# Fitting a minibinder to a YbjN domain

A tryptophan stands out on this face of the target, a YbjN domain-containing protein. It shares a helix with several charged residues, while leucines, valines, alanines and a phenylalanine make up much of the site around it. Facing it is a helical minibinder of 65 residues.

The target sequence: MSTRPRRRALDRGRADRDAPVQRTAPLSRSRVQTYLVSRGYAIGMDDDGDLTGTWDGDRFWFVLTGDEDEVLQVRGRWHRTLPSARRSATLLAVNDWNRERIWPKVYLREEDDRLALYTEVSVDLEHGVTDDQLAQLVACGLGTGVQFFAALAGLVPEEDSAGGGHPEQHRP

The starting binder: SLREKVERATDKIMEFVESGSDDDDEIKNLAEELGFEDKDFFKKLLAVAKKSKIKLTFILYIILS

Predicted complex (target, then binder):
């Protein structure tokens, strides 16, 4: 590097002359909020300053972390909890899921003597991100979490449910 | 073991789904073989299996435990 790198001289996006050039920019909360608002989502801010909203009753956070706020985390929490008696089974399910899927990570936390399920997608964006890439990452973290929780809610019986075909009758 | 129960149920459900059958008698027979008394519930389980084997497996760990 005999001279200072020119920003325009390093723009290798010009290698494809047919595509519009998008520029990377640092991750920021306002960029994440702009995307979420563009989708018509109702977004608030929690006490820690993280963007948050609710989908199908499930809470999601859009967290910026890392030493320079360069890491985007899209985290979800299922609105239901599981009884502690299912801890071992749930850990097996979580381990198998995380071994098979790149996104989202799933984990459990013990909260008030019950088990809470979380999803999370974390991406290191220390080199910046384009608007289209950011939109895709946020949408994926949110969408995969929403779909995961919807599948659970549709098939995991509520603790007090007495509906016909109770799953306890599923034992082979 | 629970893992063996879940793997067996997953395998049988995925084999049925991959066959392409939607025959009501076959669905009823599979549900009964696997211990599911609610046919409507079992059809929902099949619908999840058609989209994602790993989601099916996750749910089976919870409901068969």
């Amino acid at each position: 590097m005999s001279t200072r790198p020119r920003r325009r001289a390093l723009d290798r996006g010009r290698a494809d002359r047919d595509a519009p050039v998008q520029r990377t920019a640092p991750l920021s909360r306002s960029r994440v909020q702009t995307y979420l608002v563009s989708r018509g989502y109702a977004i608030g801010m929690d006490d820690d300053g993280d963007l948050t909203g609710t989908w199908d009753g499930d809470r999601f956070w859009f967290v910026l972390t890392g030493d320079e706020d360069e890491v985007l985390q899209v985290r979800g929490r299922w609105h239901r909890t599981l009884p502690s008696a299912r801890r071992s089974a749930t850990l097996l399910a979580v381990n198998d899921w995380n071994r098979e899927r790149i996104w989202p990570k799933v984990y459990l936390r013990e909260e008030d003597d019950r088990l809470a399920l979380y999803t999370e997608v974390s991406v290191d964006l220390e080199h910046g991100v384009t608007d289209d890439q950011l939109a895709q990452l946020v949408a994926c973290g949110l969408g995969t979490g929403v779909q995961f929780f919807a599948a659970l809610a549709g098939l995991v019986p509520e603790e007090d449910s007495a509906g016909g075909g109770h799953p306890e009758q599923h034992r082979p | 073991s629970l893992r063996e129960k879940v793997e067996r149920a997953t395998d049988k459900i995925m084999e049925f789904v991959e066959s392409g059958s939607d025959d009501d008698d076959e669905i009823k027979n599979l549900a009964e073989e696997l211990g599911f008394e609610d046919k409507d519930f079992f059809k929902k389980l099949l619908a999840v299996a058609k989209k994602s084997k790993i989601k099916l497996t996750f749910i089976l760990y919870i409901i068969l435990s």

Every structure and outcome here is a computed prediction, and none has been measured. Each trial changes the reference, meaning the best design so far, and is compared with it.

## The pocket beside Trp97

What does F58A do? Phe58, on the binder's fourth helix, nestles among the target's Ala93, Val94, Trp97, Val106, Leu117, Phe148 and Leu152. Predicted binding is far weaker, and the change is dropped. The alanine variant has no reliable placement on the target, probably because a methyl group leaves this hydrophobic pocket mostly empty.

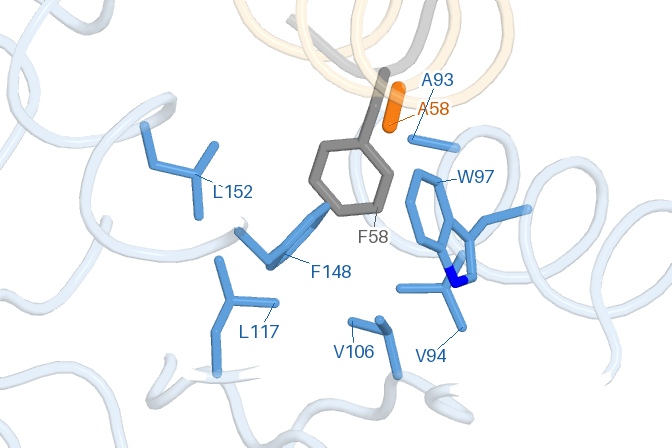
F58A among target residues including Trp97 and Phe148, with the old side chain gray, the new one orange and the target's residues blue. Only one of the repeated predictions is pictured each time, with dashes for its possible hydrogen bonds; the text goes by what most predictions agree on, which may be fewer bonds.

## The binder's first and third helices

Does R8V matter? Arg8, on the binder's first helix, has no lasting contact with the target. The change is predicted to be neutral and is not kept. Valine makes no steady contact either, which may explain the indifference.

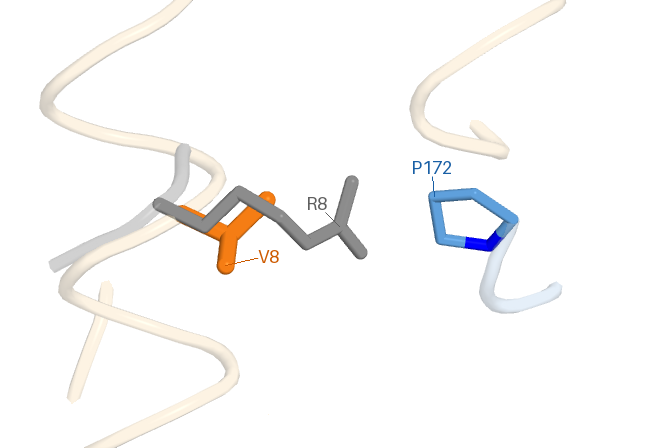
R8V, shown with the target's Pro172.

What about R8M, which puts a longer, flexible side chain at the same unengaged position? Predicted binding is about the same, so Arg8 stays. Methionine also finds no regular partner, suggesting that this position contributes little to the interface.

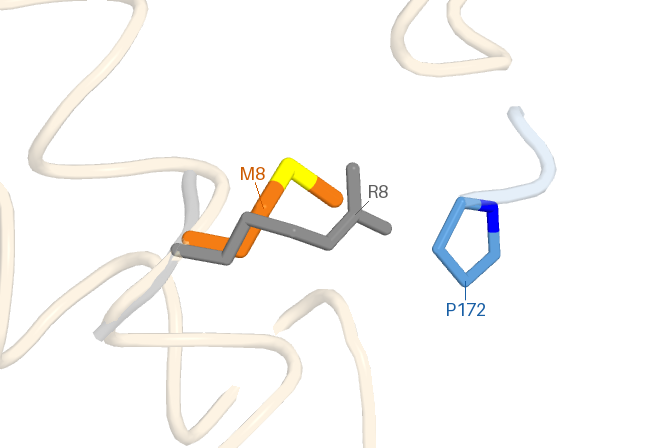
R8M, shown with the target's Pro172.

How does R8L fare together with K44I? Lys44, on the binder's third helix, only grazes the target's Gly154 and Leu155. The pair is predicted to be severely damaging and is discarded. Leu8 remains unengaged, while Ile44 rests against Leu155. The earlier results at position 8 cast suspicion on K44I, but it is not tested alone, and the contacts do not explain the loss.

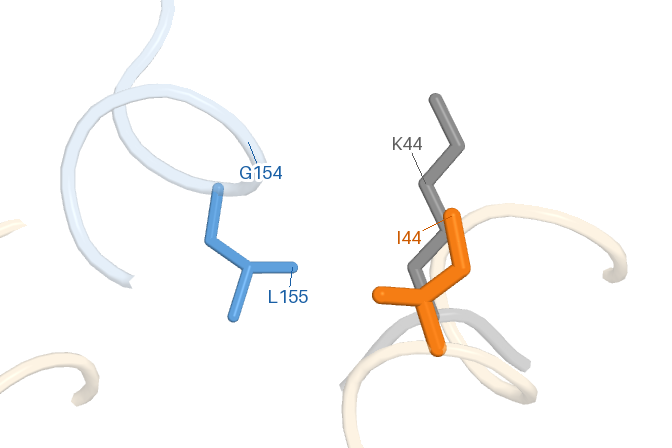
K44I beside the target's Gly154 and Leu155.

## The fourth helix and its surroundings

What follows from Y61T and I63V, both on the binder's fourth helix? Tyr61 lies against the target's Leu92, Ala93 and Asp96 and hydrogen-bonds to that aspartate. Ile63 brushes the target's Leu155, Val156 and Pro157.

Predicted binding is weaker, and the reference stands. Thr61 touches the target's Ala89, Leu92 and Ala93 but loses Asp96, and Val63 adds only a glancing contact with the target's Arg86. Elsewhere, the binder's Arg3 reaches Leu92, while Phe58 loses Val106 and Leu117. The smaller side chains may let the helix settle differently, though this trial cannot separate their effects.

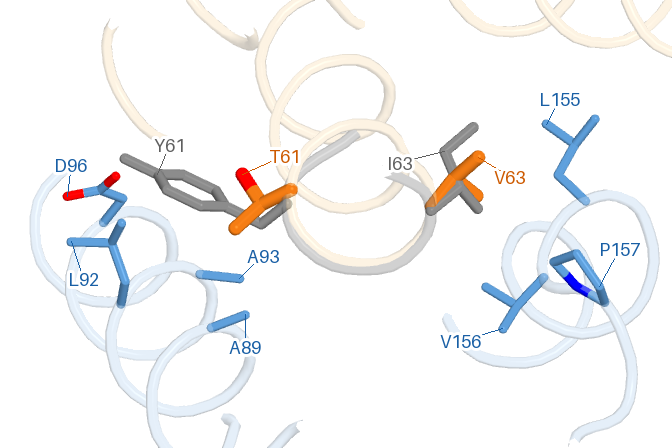
Y61T and I63V with target residues including Leu92, Asp96 and Val156.

What happens with L34W and F58L? Leu34, on the binder's second helix, has no steady target contact, while Phe58 fills the pocket beside Trp97. Together the changes are predicted to be strongly deleterious, and neither is kept. No dependable bound arrangement emerges. Given F58A, losing the aromatic ring is a plausible cause, but a bulky tryptophan could also disturb the binder's fold.

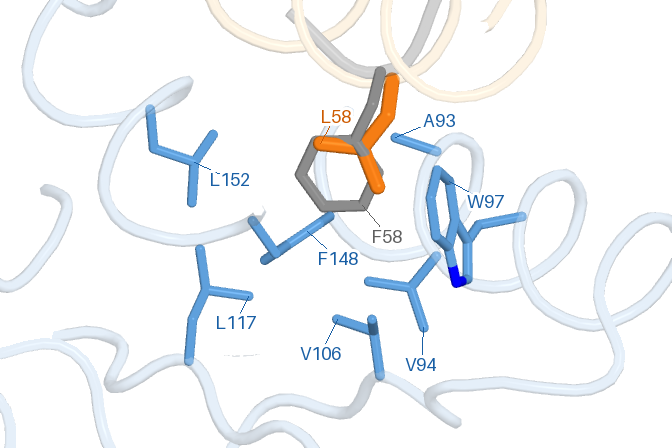
F58L among target residues including Trp97, Phe148 and Leu152.

Does reversing a charge with K5E make a difference? Lys5, back on the binder's first helix, has no consistent partner on the target. The change is predicted to be tolerated, with no gain, so Lys5 remains. Glu5 just skims Arg171 in the target's tail, probably too lightly for the opposite charges to matter.

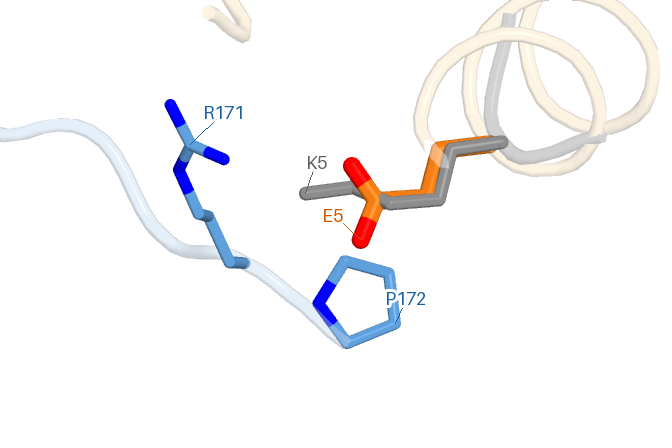
K5E with the target's Arg171 and Pro172.

What does Y61M do in place of the tyrosine that meets Leu92, Ala93 and Asp96? Predicted binding is essentially unchanged, and the reference keeps Tyr61. Methionine holds on to Leu92 and Ala93 but gives up Asp96, and Phe58 loses Leu117. The hydrogen bond therefore looks dispensable. Set beside the threonine trial, this suggests that a sizeable nonpolar surface matters more here.

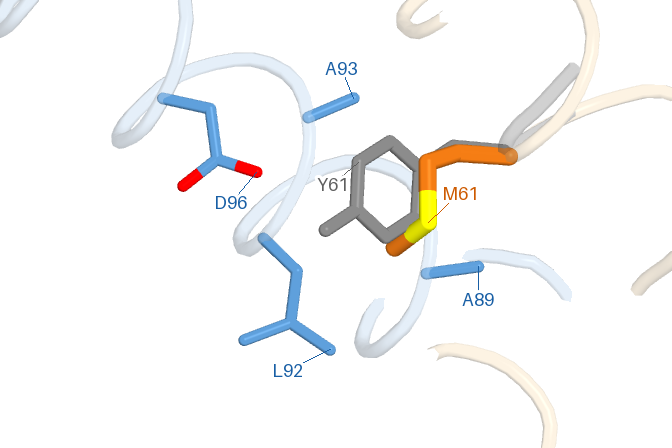
Y61M with the target's Ala89, Leu92, Ala93 and Asp96.

How does the next position respond to I62E? The binder's Ile62 sits against the target's Leu82, Arg86 and Val156. Predicted binding is much weaker, and the change is rejected. The variant cannot be placed on the target with confidence. Despite the nearby arginine, the likely problem is the cost of stripping water from a carboxylate among hydrophobic neighbours.

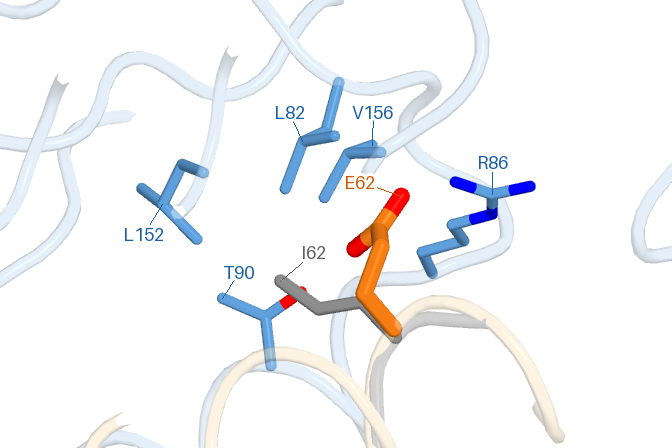
I62E, laid onto the reference's pose, with target residues including Leu82, Arg86 and Val156.

## The two ends of the fourth helix

What comes of I54T? Near the start of the binder's fourth helix, Ile54 touches the target's Trp97, Glu100 and Arg101. Predicted binding is stronger, and this design becomes the reference. Thr54 stays against Trp97 and Arg101. Threonine keeps isoleucine's branched shape but is smaller and carries a hydroxyl, which probably suits this charged edge of the site.

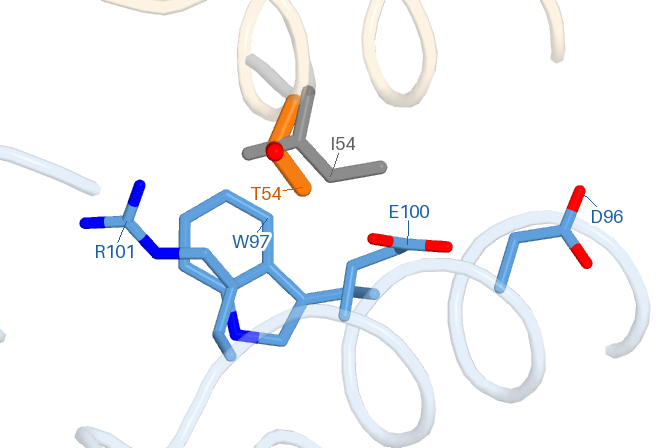
I54T with the target's Asp96, Trp97, Glu100 and Arg101.

How do E37F and S65E play out? The binder's Glu37 lies in a loop without steady target contact, and its terminal Ser65 lightly touches the target's Arg86 and Ala89. The combination is predicted to be highly damaging and is set aside.

Phe37 finds no partner, while Glu65 leans on Arg86 and forms a salt bridge. The binder's Ile62 trades its packing against Arg86 for a backbone hydrogen bond, and Ile63 settles against Val156. That rearrangement may be costly, or the loop may accommodate phenylalanine poorly. Either way, a new salt bridge does not guarantee stronger predicted binding.

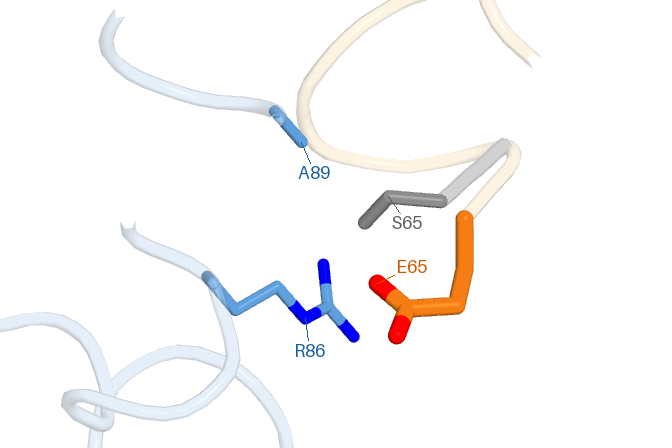
S65E with the target's Arg86 and Ala89.

What if L45F and I62L swap hydrophobic side chains for others? The binder's Leu45, on the third helix, contacts the target's Leu155. In this reference, Ile62 meets the target's Leu82, Arg86, Thr90 and Val156.

Predicted binding is far weaker, so both changes are dropped. Phe45 still touches Leu155. Leu62 keeps Leu82, Thr90 and Val156 but meets Arg86 through a backbone hydrogen bond, and Ile63 now presses on Pro157. The similar shift at Arg86 in the previous trial hints that the fit here is sensitive to shape, although crowding by Phe45 is also possible.

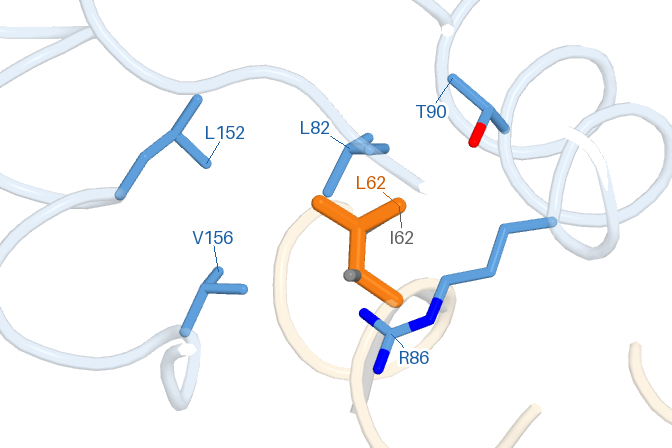
I62L with target residues including Leu82, Arg86, Thr90 and Val156.

## Around the target's Leu155

What is the effect of F41Y with K44R? On the binder's third helix, Phe41 rests on the target's Leu155, and Lys44 grazes Gly154 and Leu155. The pair is predicted to be beneficial and joins I54T in the new reference. Tyr41 preserves the packing and adds a hydrogen bond to Leu155's backbone, while Arg44 remains as peripheral as the lysine. The added hydroxyl is the likelier explanation, but neither change is tested separately.

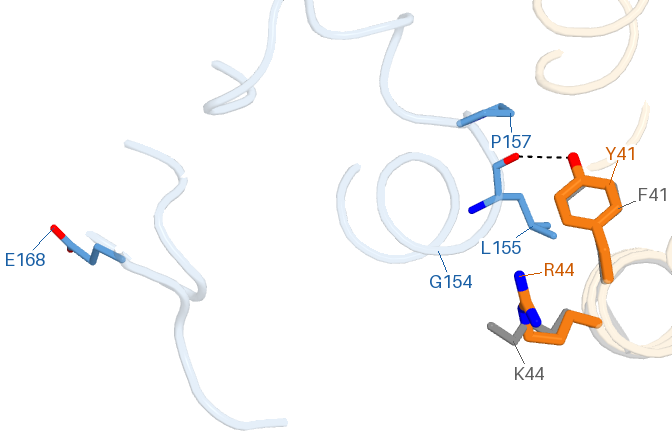
F41Y and K44R with the target's Gly154, Leu155, Pro157 and Glu168.

Where do R8Y and I63V lead? The binder's Arg8 has no steady partner, and Ile63 skims the target's Leu155, Val156 and Pro157. Predicted binding holds about level, and the reference is retained. Tyr8 is unengaged, and Val63 makes the same faint contacts. This suggests that Y61T was the main liability in its earlier pairing with I63V.

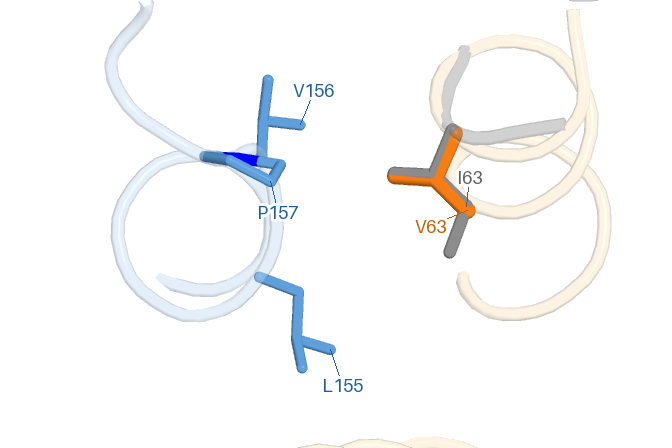
I63V with the target's Leu155, Val156 and Pro157.

## The rim at Ala89 and Arg101

What does L2H bring? Leu2, at the start of the binder's first helix, lies against the target's Ala89. The change is predicted to be deleterious, so leucine stays. His2 still touches Ala89, so the contacts alone give no explanation. A polar imidazole may simply be a poorer match for alanine's methyl group.

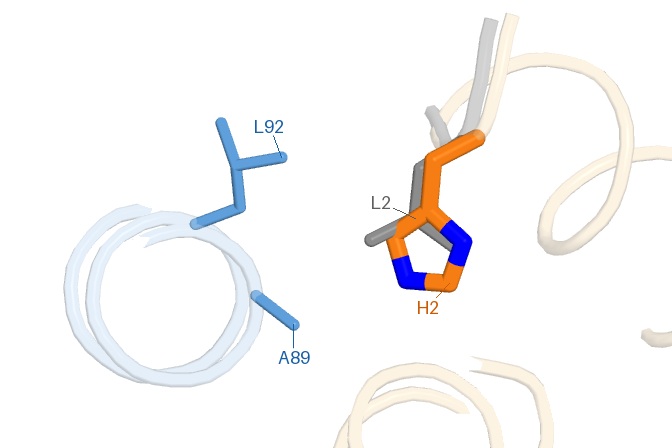
L2H with the target's Ala89 and Leu92.

Do D24E and S52D shift the balance? Asp24, on the binder's second helix, makes no lasting target contact, and its loop residue Ser52 barely reaches the target's Arg101. The pair is predicted to be neutral and is not adopted. Glu24 remains unengaged, while Asp52 forms a salt bridge with Arg101. Such a bridge may gain little at the rim, where water competes for both charges.

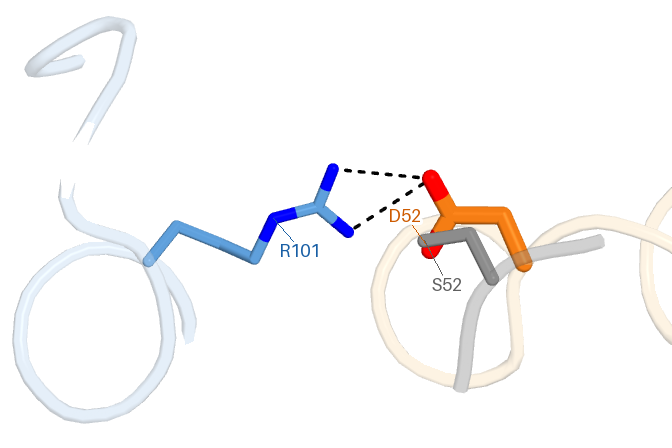
S52D with the target's Arg101.

## The whole interface

The best design overall carries I54T, F41Y and K44R: SLREKVERATDKIMEFVESGSDDDDEIKNLAEELGFEDKDYFKRLLAVAKKSKTKLTFILYIILS

Its predicted binding is far stronger than the starting binder's, and its interface is modelled with confidence. In this complex, the binder's Thr54 touches the target's Trp97, Glu100 and Arg101 and also hydrogen-bonds to Arg101.

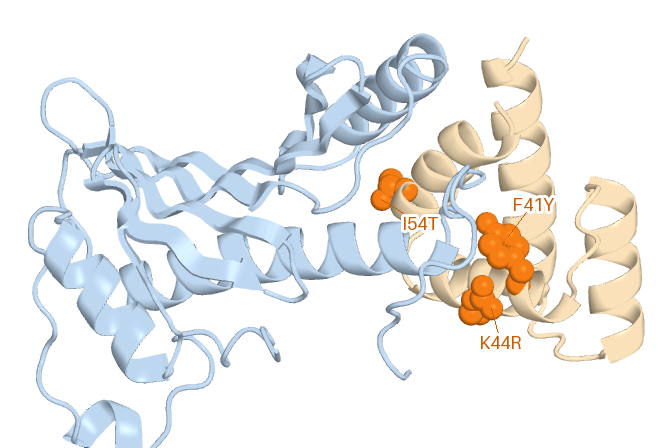
The final complex, with the target pale blue, the binder pale orange and side chains that differ from the start as orange spheres.

## What this target wants from a binder

The predictions favor a hydrophobic core on the binder's fourth helix: phenylalanine at 58 for the pocket beside the target's Trp97, isoleucine at 62 against Leu82 and Val156, and a substantial side chain such as tyrosine or methionine at 61. The binder's Tyr41, Leu45, Val48 and Ile59 gather around the target's Leu155.

At the edges, they favor a small polar residue at binder position 54, tyrosine at 41 paired with arginine at 44, and leucine over histidine at 2. The binder's Arg3 bridges to the target's Asp96 and its Lys55 rests on Trp97, though neither is tested. Binder positions 5, 8 and 63 appear permissive.

The predictions argue against shrinking Phe58 or putting a negative charge at 62. Less certainly, because the changes came in pairs, they discourage isoleucine at 44, phenylalanine at 45, threonine at 61 and leucine at 62. Neither design with an added salt bridge at the rim comes out ahead, so the computed preference is to preserve the core's fit and make modest polar adjustments around it.